User: The target is a GIY-YIG domain-containing protein from an Acidobacteriota bacterium, possibly a single domain of it: MLNSTSETNETRLWTVYLIECQDGTYYCGVCLLERLELRIAEHNSGKGARYTSARYPVKLITSTKGLNKQQAYRLEYRVKKMRRDKKIACLKNYRT

The starting design is a 68-residue minibinder: NEEEKEELIEYAYKVEDRLNGRARELFDLAKKKAGGGEDAEKIFESYLKILDFIEESVITLVEIIKNQ

Co-folded model of the target and the binder:
Amino acid sequence: MLNSTSETNETRLWTVYLIECQDGTYYCGVCLLERLELRIAEHNSGKGARYTSARYPVKLITSTKGLNKQQAYRLEYRVKKMRRDKKIACLKNYRT
Amino acid sequence: NEEEKEELIEYAYKVEDRLNGRARELFDLAKKKAGGGEDAEKIFESYLKILDFIEESVITLVEIIKNQ
């Protein structure tokens, strides 16, 4: 049977995403993977974050696959400190 | 009713996103004032605890709503 999967709260998956703001700068954020589209829409309505509220519209550049919460927020912290030219590769190549 | 449950659950997840954003703003401010070193690490760990508390609370509320 192909239906023996466990669909419980431990499957809450998070994503680290990178957006390009209208002024060309990058913003890195974290949200539930299933809510990424809604989160981008919030940024584009000016309700996403203080940084992006003055810099919308934004464009999604890349995002990670699903991570647990601690992995996601630790990765975001790392990415925020990186040089601009390293951020995209870091997120695209992150596997865990 | 079922539709009201679904709307309330969606609202809970929206609130979770907002609370996480506020916690991040507090963390960014605290880190900026503290600078680097051991205090920065303590601030980050406290931030993770706040995020975990928010998640646990939202999961609990959503589970209660689903079981009504």

Where do they meet?

Expert: Two binder helices lie against a largely basic and aromatic surface. The binder's Phe27, Phe44, Tyr47, Leu48 and Leu51 cover a target helix bearing Gln70, Tyr73, Arg74 and Tyr77. Acidic binder residues pair with target side chains including Arg12, Arg35, Lys69, Arg74 and Lys80. All structures and binding effects here are computed, not measured.

User: The first mutant swaps the binder's Ile59 to His. Is it better, worse or a tie?

Expert: Worse, by prediction. Ile59 rests against the target's Arg12, and with histidine there the binder has no reliable placement, so no new contacts can be read. Losing that nonpolar support may be the cost. The start remains the working design.

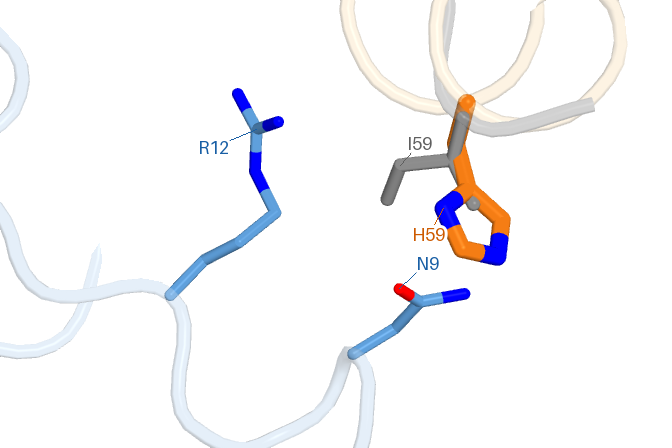
Ile59 to His, laid onto the earlier design's pose near the target's Asn9 and Arg12, with the old side chain gray, the new one orange and target residues blue. Dashes in these pictures mark polar contacts in a single prediction; the text counts only contacts that most of the models share.

User: Does binding go up, go down or stay flat with Glu63 to Met?

Expert: It is predicted to stay flat. Glu63 has no lasting target contact, and methionine only grazes the target's Thr8 and Asn9. Elsewhere, the binder's Asp17 trades the target's Arg35 for Arg39, and the binder's Arg24 leaves the target's Tyr27, with no evident net effect. The swap is not kept.

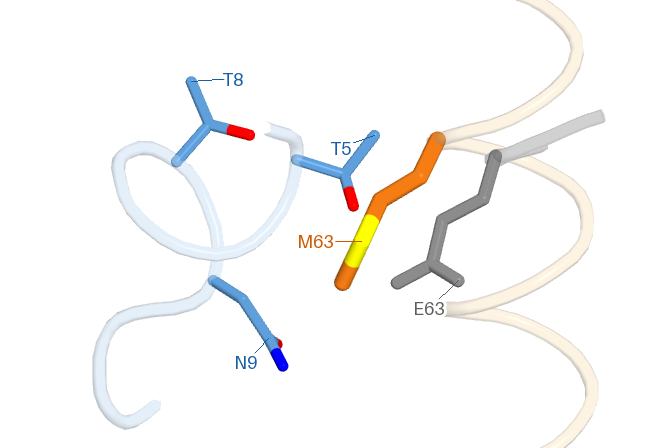
Glu63 to Met, with the target's Thr5, Thr8 and Asn9.

User: If Glu45 to Ser were the only change, would binding remain the same?

Expert: Yes, it is expected to be about the same. Glu45 forms a salt bridge with the target's Arg74, while the short serine holds on to nothing. The bridge seems to add little, perhaps because water competes for both charges. Glu45 stays.

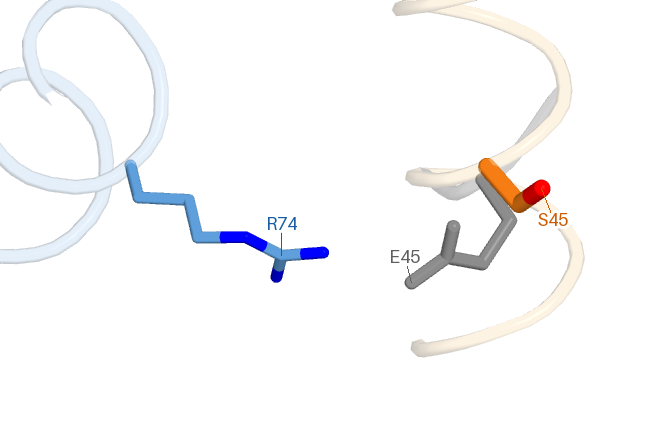
Glu45 to Ser, with the target's Arg74.

User: Which binds more strongly, the working design or the Glu63 to Asn mutant?

Expert: Neither; they look equivalent in the predictions. Like glutamate, asparagine finds no steady partner. Some distant contacts fade, including the bridge from the binder's Glu10 to the target's Arg35, at no apparent cost. Position 63 seems peripheral, and it keeps its glutamate.

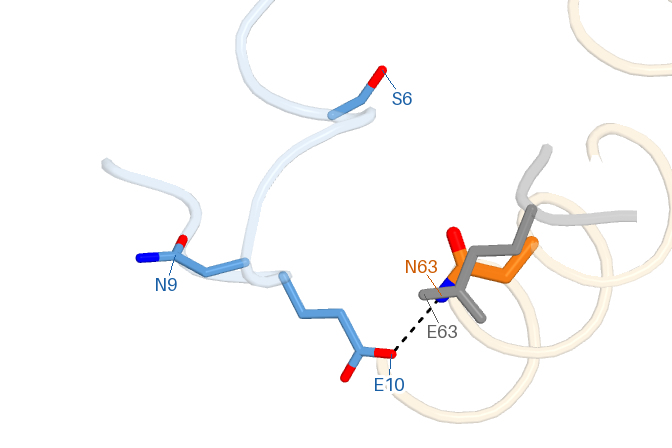
Glu63 to Asn, with the target's Ser6, Asn9 and Glu10.

User: Does Asn20 to Asp make the association less stable?

Expert: No, it is predicted to become far more stable. Asn20 only brushes the target's Trp14, Lys69 and Tyr73. Aspartate, nearly the same shape but negatively charged, forms a salt bridge with Lys69. The binder's Glu16 also gains a bridge to that lysine and settles against Trp14, while the binder's Glu55 gives up its own bridge to Lys69. The likely benefit is an acidic cradle for the lysine on the binder's first helix. This mutant becomes the working design.

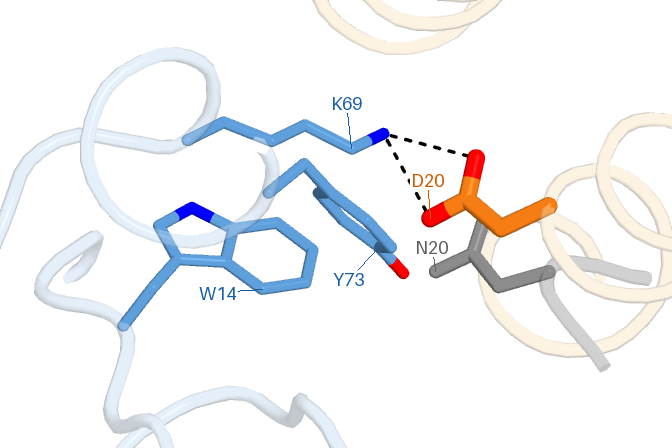
Asn20 to Asp, with the target's Trp14, Lys69 and Tyr73.

User: How would you tag Glu25 to Asp: better, worse or tie?

Expert: A predicted tie. Neither side chain keeps a contact with the target, so shortening the acid changes little. The working design is unchanged.

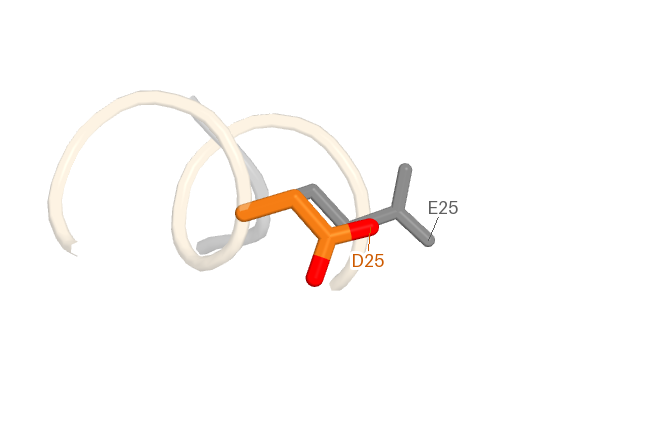
Glu25 to Asp, with no target residue near enough to be drawn.

User: Up, down or flat for Glu16 to Gln?

Expert: Sharply down, in the prediction. Glu16 forms salt bridges with the target's Arg12 and Lys69 and leans on Trp14. With glutamine, no dependable binding arrangement emerges. Since glutamine keeps the size but drops the charge, the charge is probably what matters. Glu16 stays.

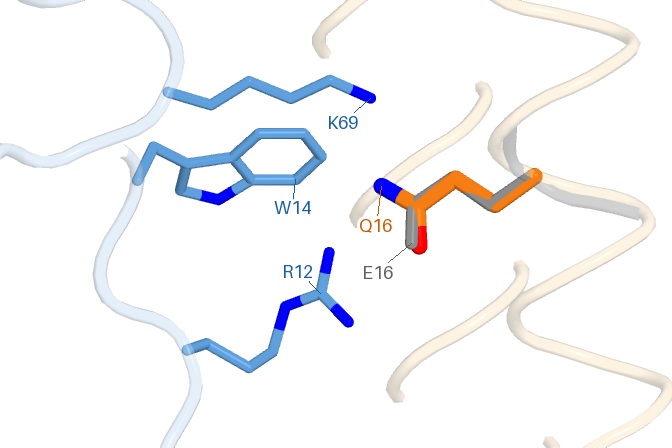
Glu16 to Gln, laid onto the earlier design's pose, with the target's Arg12, Trp14 and Lys69.

User: With Glu55 to Gln as the only difference, would binding stay as it is?

Expert: Yes, as modelled it is about the same. Glu55 lies against the target's Arg12 and Lys69 and forms a salt bridge with Arg12. Glutamine keeps only the Lys69 contact. The binder shifts, and its Tyr13 meets Arg12 as its Ile59 lets go, which may compensate. The same loss of charge can thus matter very differently at two positions. The swap is not carried forward.

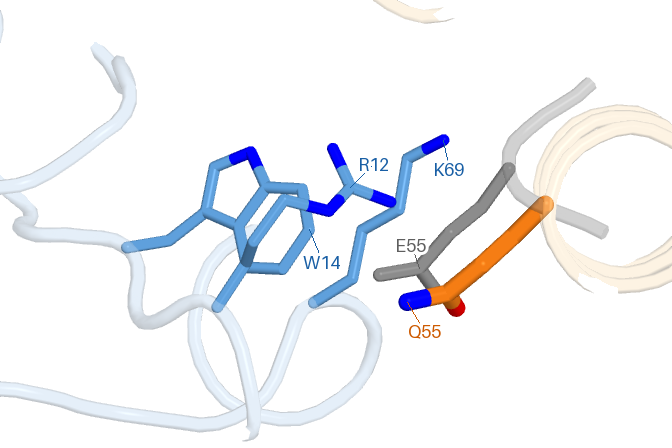
Glu55 to Gln, with the target's Arg12, Trp14 and Lys69.

User: Rank Glu45 to Gln against the working design.

Expert: Their predicted binding is about equal. The salt bridge to the target's Arg74 dwindles to a faint touch, while the binder's Leu51 gains contact with the target's Lys69. Together with the serine mutant, this suggests the bridge is dispensable. The working design stays.

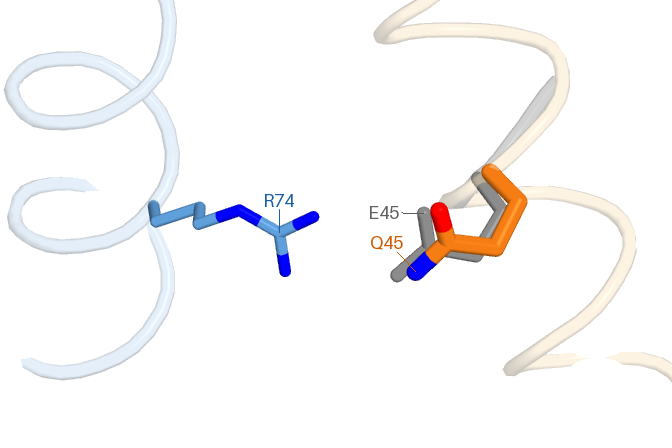
Glu45 to Gln, with the target's Arg74.

User: Is the association less stable with Glu16 to Trp?

Expert: Yes, it is predicted to be much less stable. Tryptophan cannot replace the salt bridges to the target's Arg12 and Lys69, and the binder's placement becomes uncertain. Bulk may contribute, but the missing negative charge is what this mutant shares with the glutamine one. Glu16 is retained.

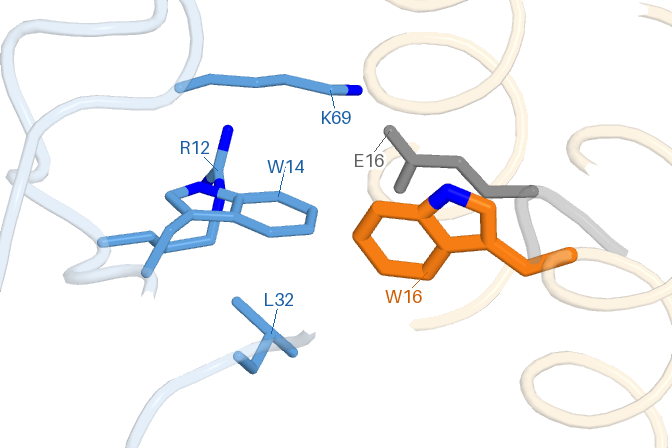
Glu16 to Trp, with the target's Arg12, Trp14, Leu32 and Lys69.

User: Take Ile59 to His on the current working design. Better, worse or a tie?

Expert: Better, by prediction. Where isoleucine meets the target's Arg12, histidine lies against Asn9, and the binder shifts. Its Tyr13 takes up Arg12, its Glu41 forms a salt bridge with the target's Lys81, and its Leu48 makes a backbone-mediated hydrogen bond with the target's Gln70. Some contacts go, including that of the binder's Glu16 with the target's Trp14.

This swap is unfavorable in the starting design, and the only sequence difference is Asp20. Plausibly, that anchor holds the binder well enough for it to settle into a new position. His59 joins the working design.

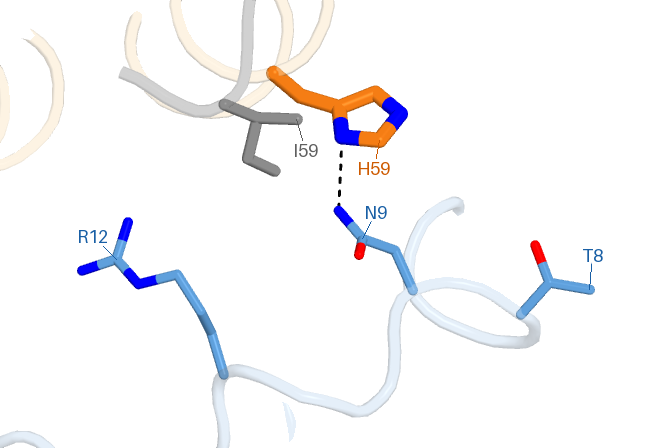
Ile59 to His, with the target's Thr8, Asn9 and Arg12.

User: Does Asp52 to Thr send binding up or down, or leave it flat?

Expert: Predicted binding goes up. Asp52 hardly reaches the target's Gln70, whereas threonine hydrogen-bonds to it, and the bond between the binder's Leu48 and Gln70 disappears. A neutral hydroxyl may suit this uncharged amide better than a carboxylate, which is costly to strip of water. Thr52 is carried forward.

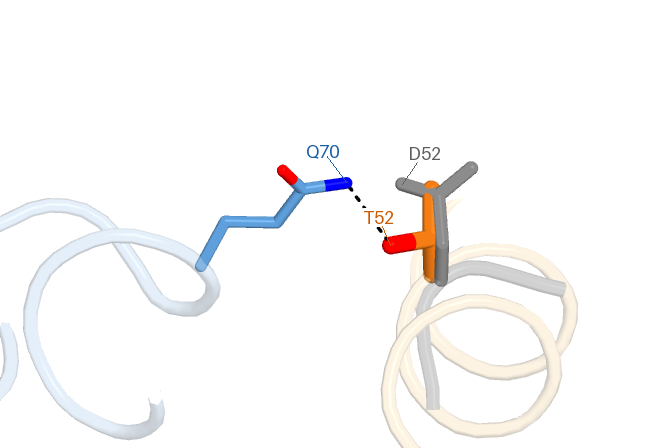
Asp52 to Thr, with the target's Gln70.

User: If His59 to Ile were now the only change, would binding remain the same?

Expert: No, it is predicted to fall steeply. His59 now only skims the target's Glu10. Isoleucine regains Arg12, and the binder's Glu55 picks up the target's Arg12 and Trp14. However, the binder's Tyr13 loses Arg12, and its Glu41 loses a hydrogen bond to the target's Tyr77. Histidine's own contacts don't explain so large an effect; it may instead favor a better overall seating. His59 stays.

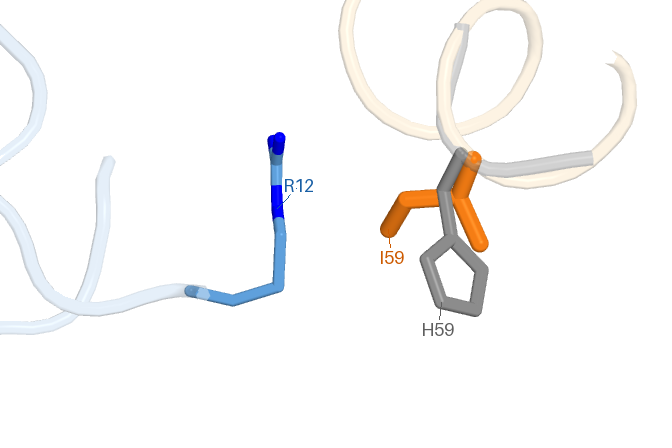
His59 to Ile, with the old binder laid onto the new pose and the target's Arg12 drawn.

User: Which binds more strongly, Leu48 to Asp or the working design?

Expert: The working design, by a wide predicted margin. Leu48 lies against the target's Arg74. Aspartate forms a salt bridge with that arginine and touches Gln70, but the binder moves. Despite some new packing elsewhere, its Glu45 loses Arg74 and its Glu41 loses the target's Tyr77 and Lys81 bonds. An arginine has a hydrocarbon stem as well as a charged tip, and nonpolar cover seems more valuable here than a charge pair. Leu48 is kept.

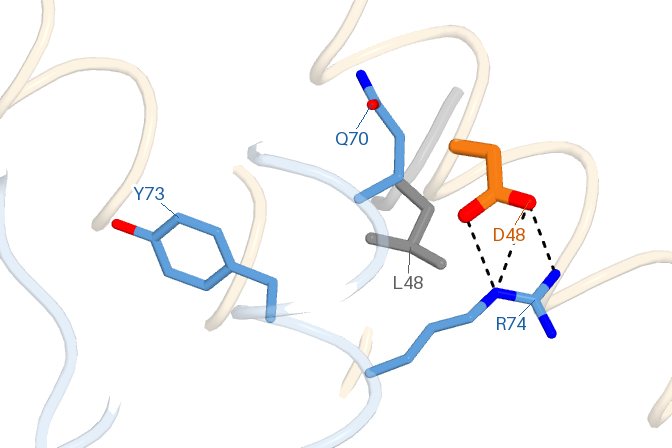
Leu48 to Asp, with the target's Gln70, Tyr73 and Arg74.

User: Does Ala40 to Leu destabilize the association?

Expert: Yes, strongly, according to the prediction. Both side chains make only glancing contact with the target's Tyr77, but the binder's neighboring Glu41 loses its hydrogen bond to that tyrosine. The larger leucine may disturb local packing, though the contacts account poorly for the size of the drop. Ala40 stays.

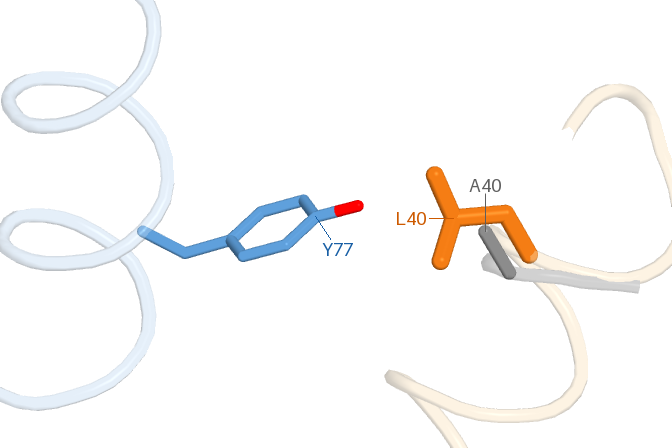
Ala40 to Leu, with the target's Tyr77.

User: Better, worse or tie for Leu51 to Ile?

Expert: Worse, as computed. Leu51 nestles against the target's Lys69 and Tyr73 and has a backbone-mediated hydrogen bond with Lys69. Isoleucine retains only Tyr73. The two are equal in size, so isoleucine's branching closer to the backbone probably fits less well. Leu51 stays.

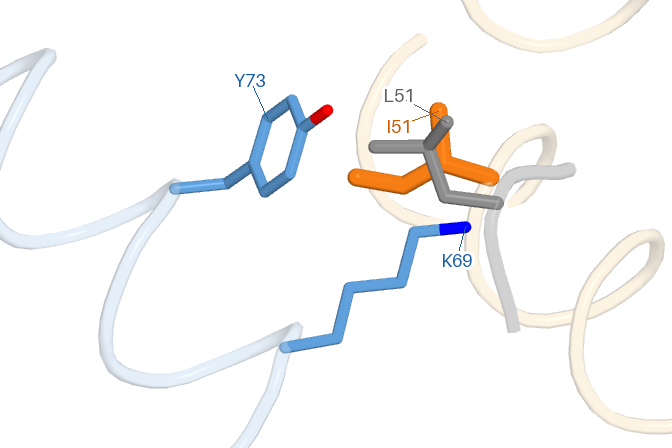
Leu51 to Ile, with the target's Lys69 and Tyr73.

User: Which design comes out best overall?

Expert: The one combining Asn20 to Asp, Ile59 to His and Asp52 to Thr. It is predicted to bind far better than the start, and its interface is modelled with confidence.

Its sequence is: NEEEKEELIEYAYKVEDRLDGRARELFDLAKKKAGGGEDAEKIFESYLKILTFIEESVHTLVEIIKNQ

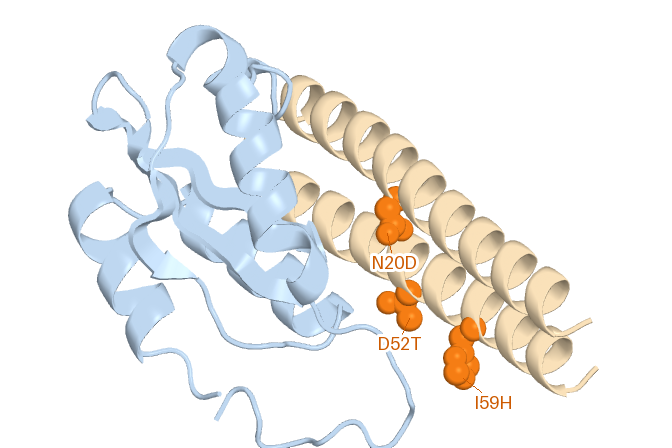
The whole final complex, with the target pale blue, the binder pale orange and the side chains that differ from the start as orange spheres.

User: What does this target want from a binder?

Expert: The predictions favor acids at binder positions 16 and 20, with Asp20 facing the target's Lys69 and Glu16 pairing with both Lys69 and Arg12. They favor leucine at 48 against the target's Arg74, leucine at 51 against Lys69 and Tyr73, and threonine's hydroxyl at 52 for Gln70. A small alanine is preferred at 40, and histidine at 59 once Asp20 is present.

The binder's Phe27, Phe44 and Tyr47 cover the target's Tyr73 and Tyr77, and its Glu41 bonds to Tyr77 and Lys81, though no swap tests these directly. Binder positions 25, 45, 55 and 63 tolerate the swaps tried.

The predictions argue against removing the charge at 16, putting aspartate at 48, enlarging 40 to leucine or using isoleucine at 51. Even on this basic surface, a salt bridge appears to help only where it suits the way the whole binder sits.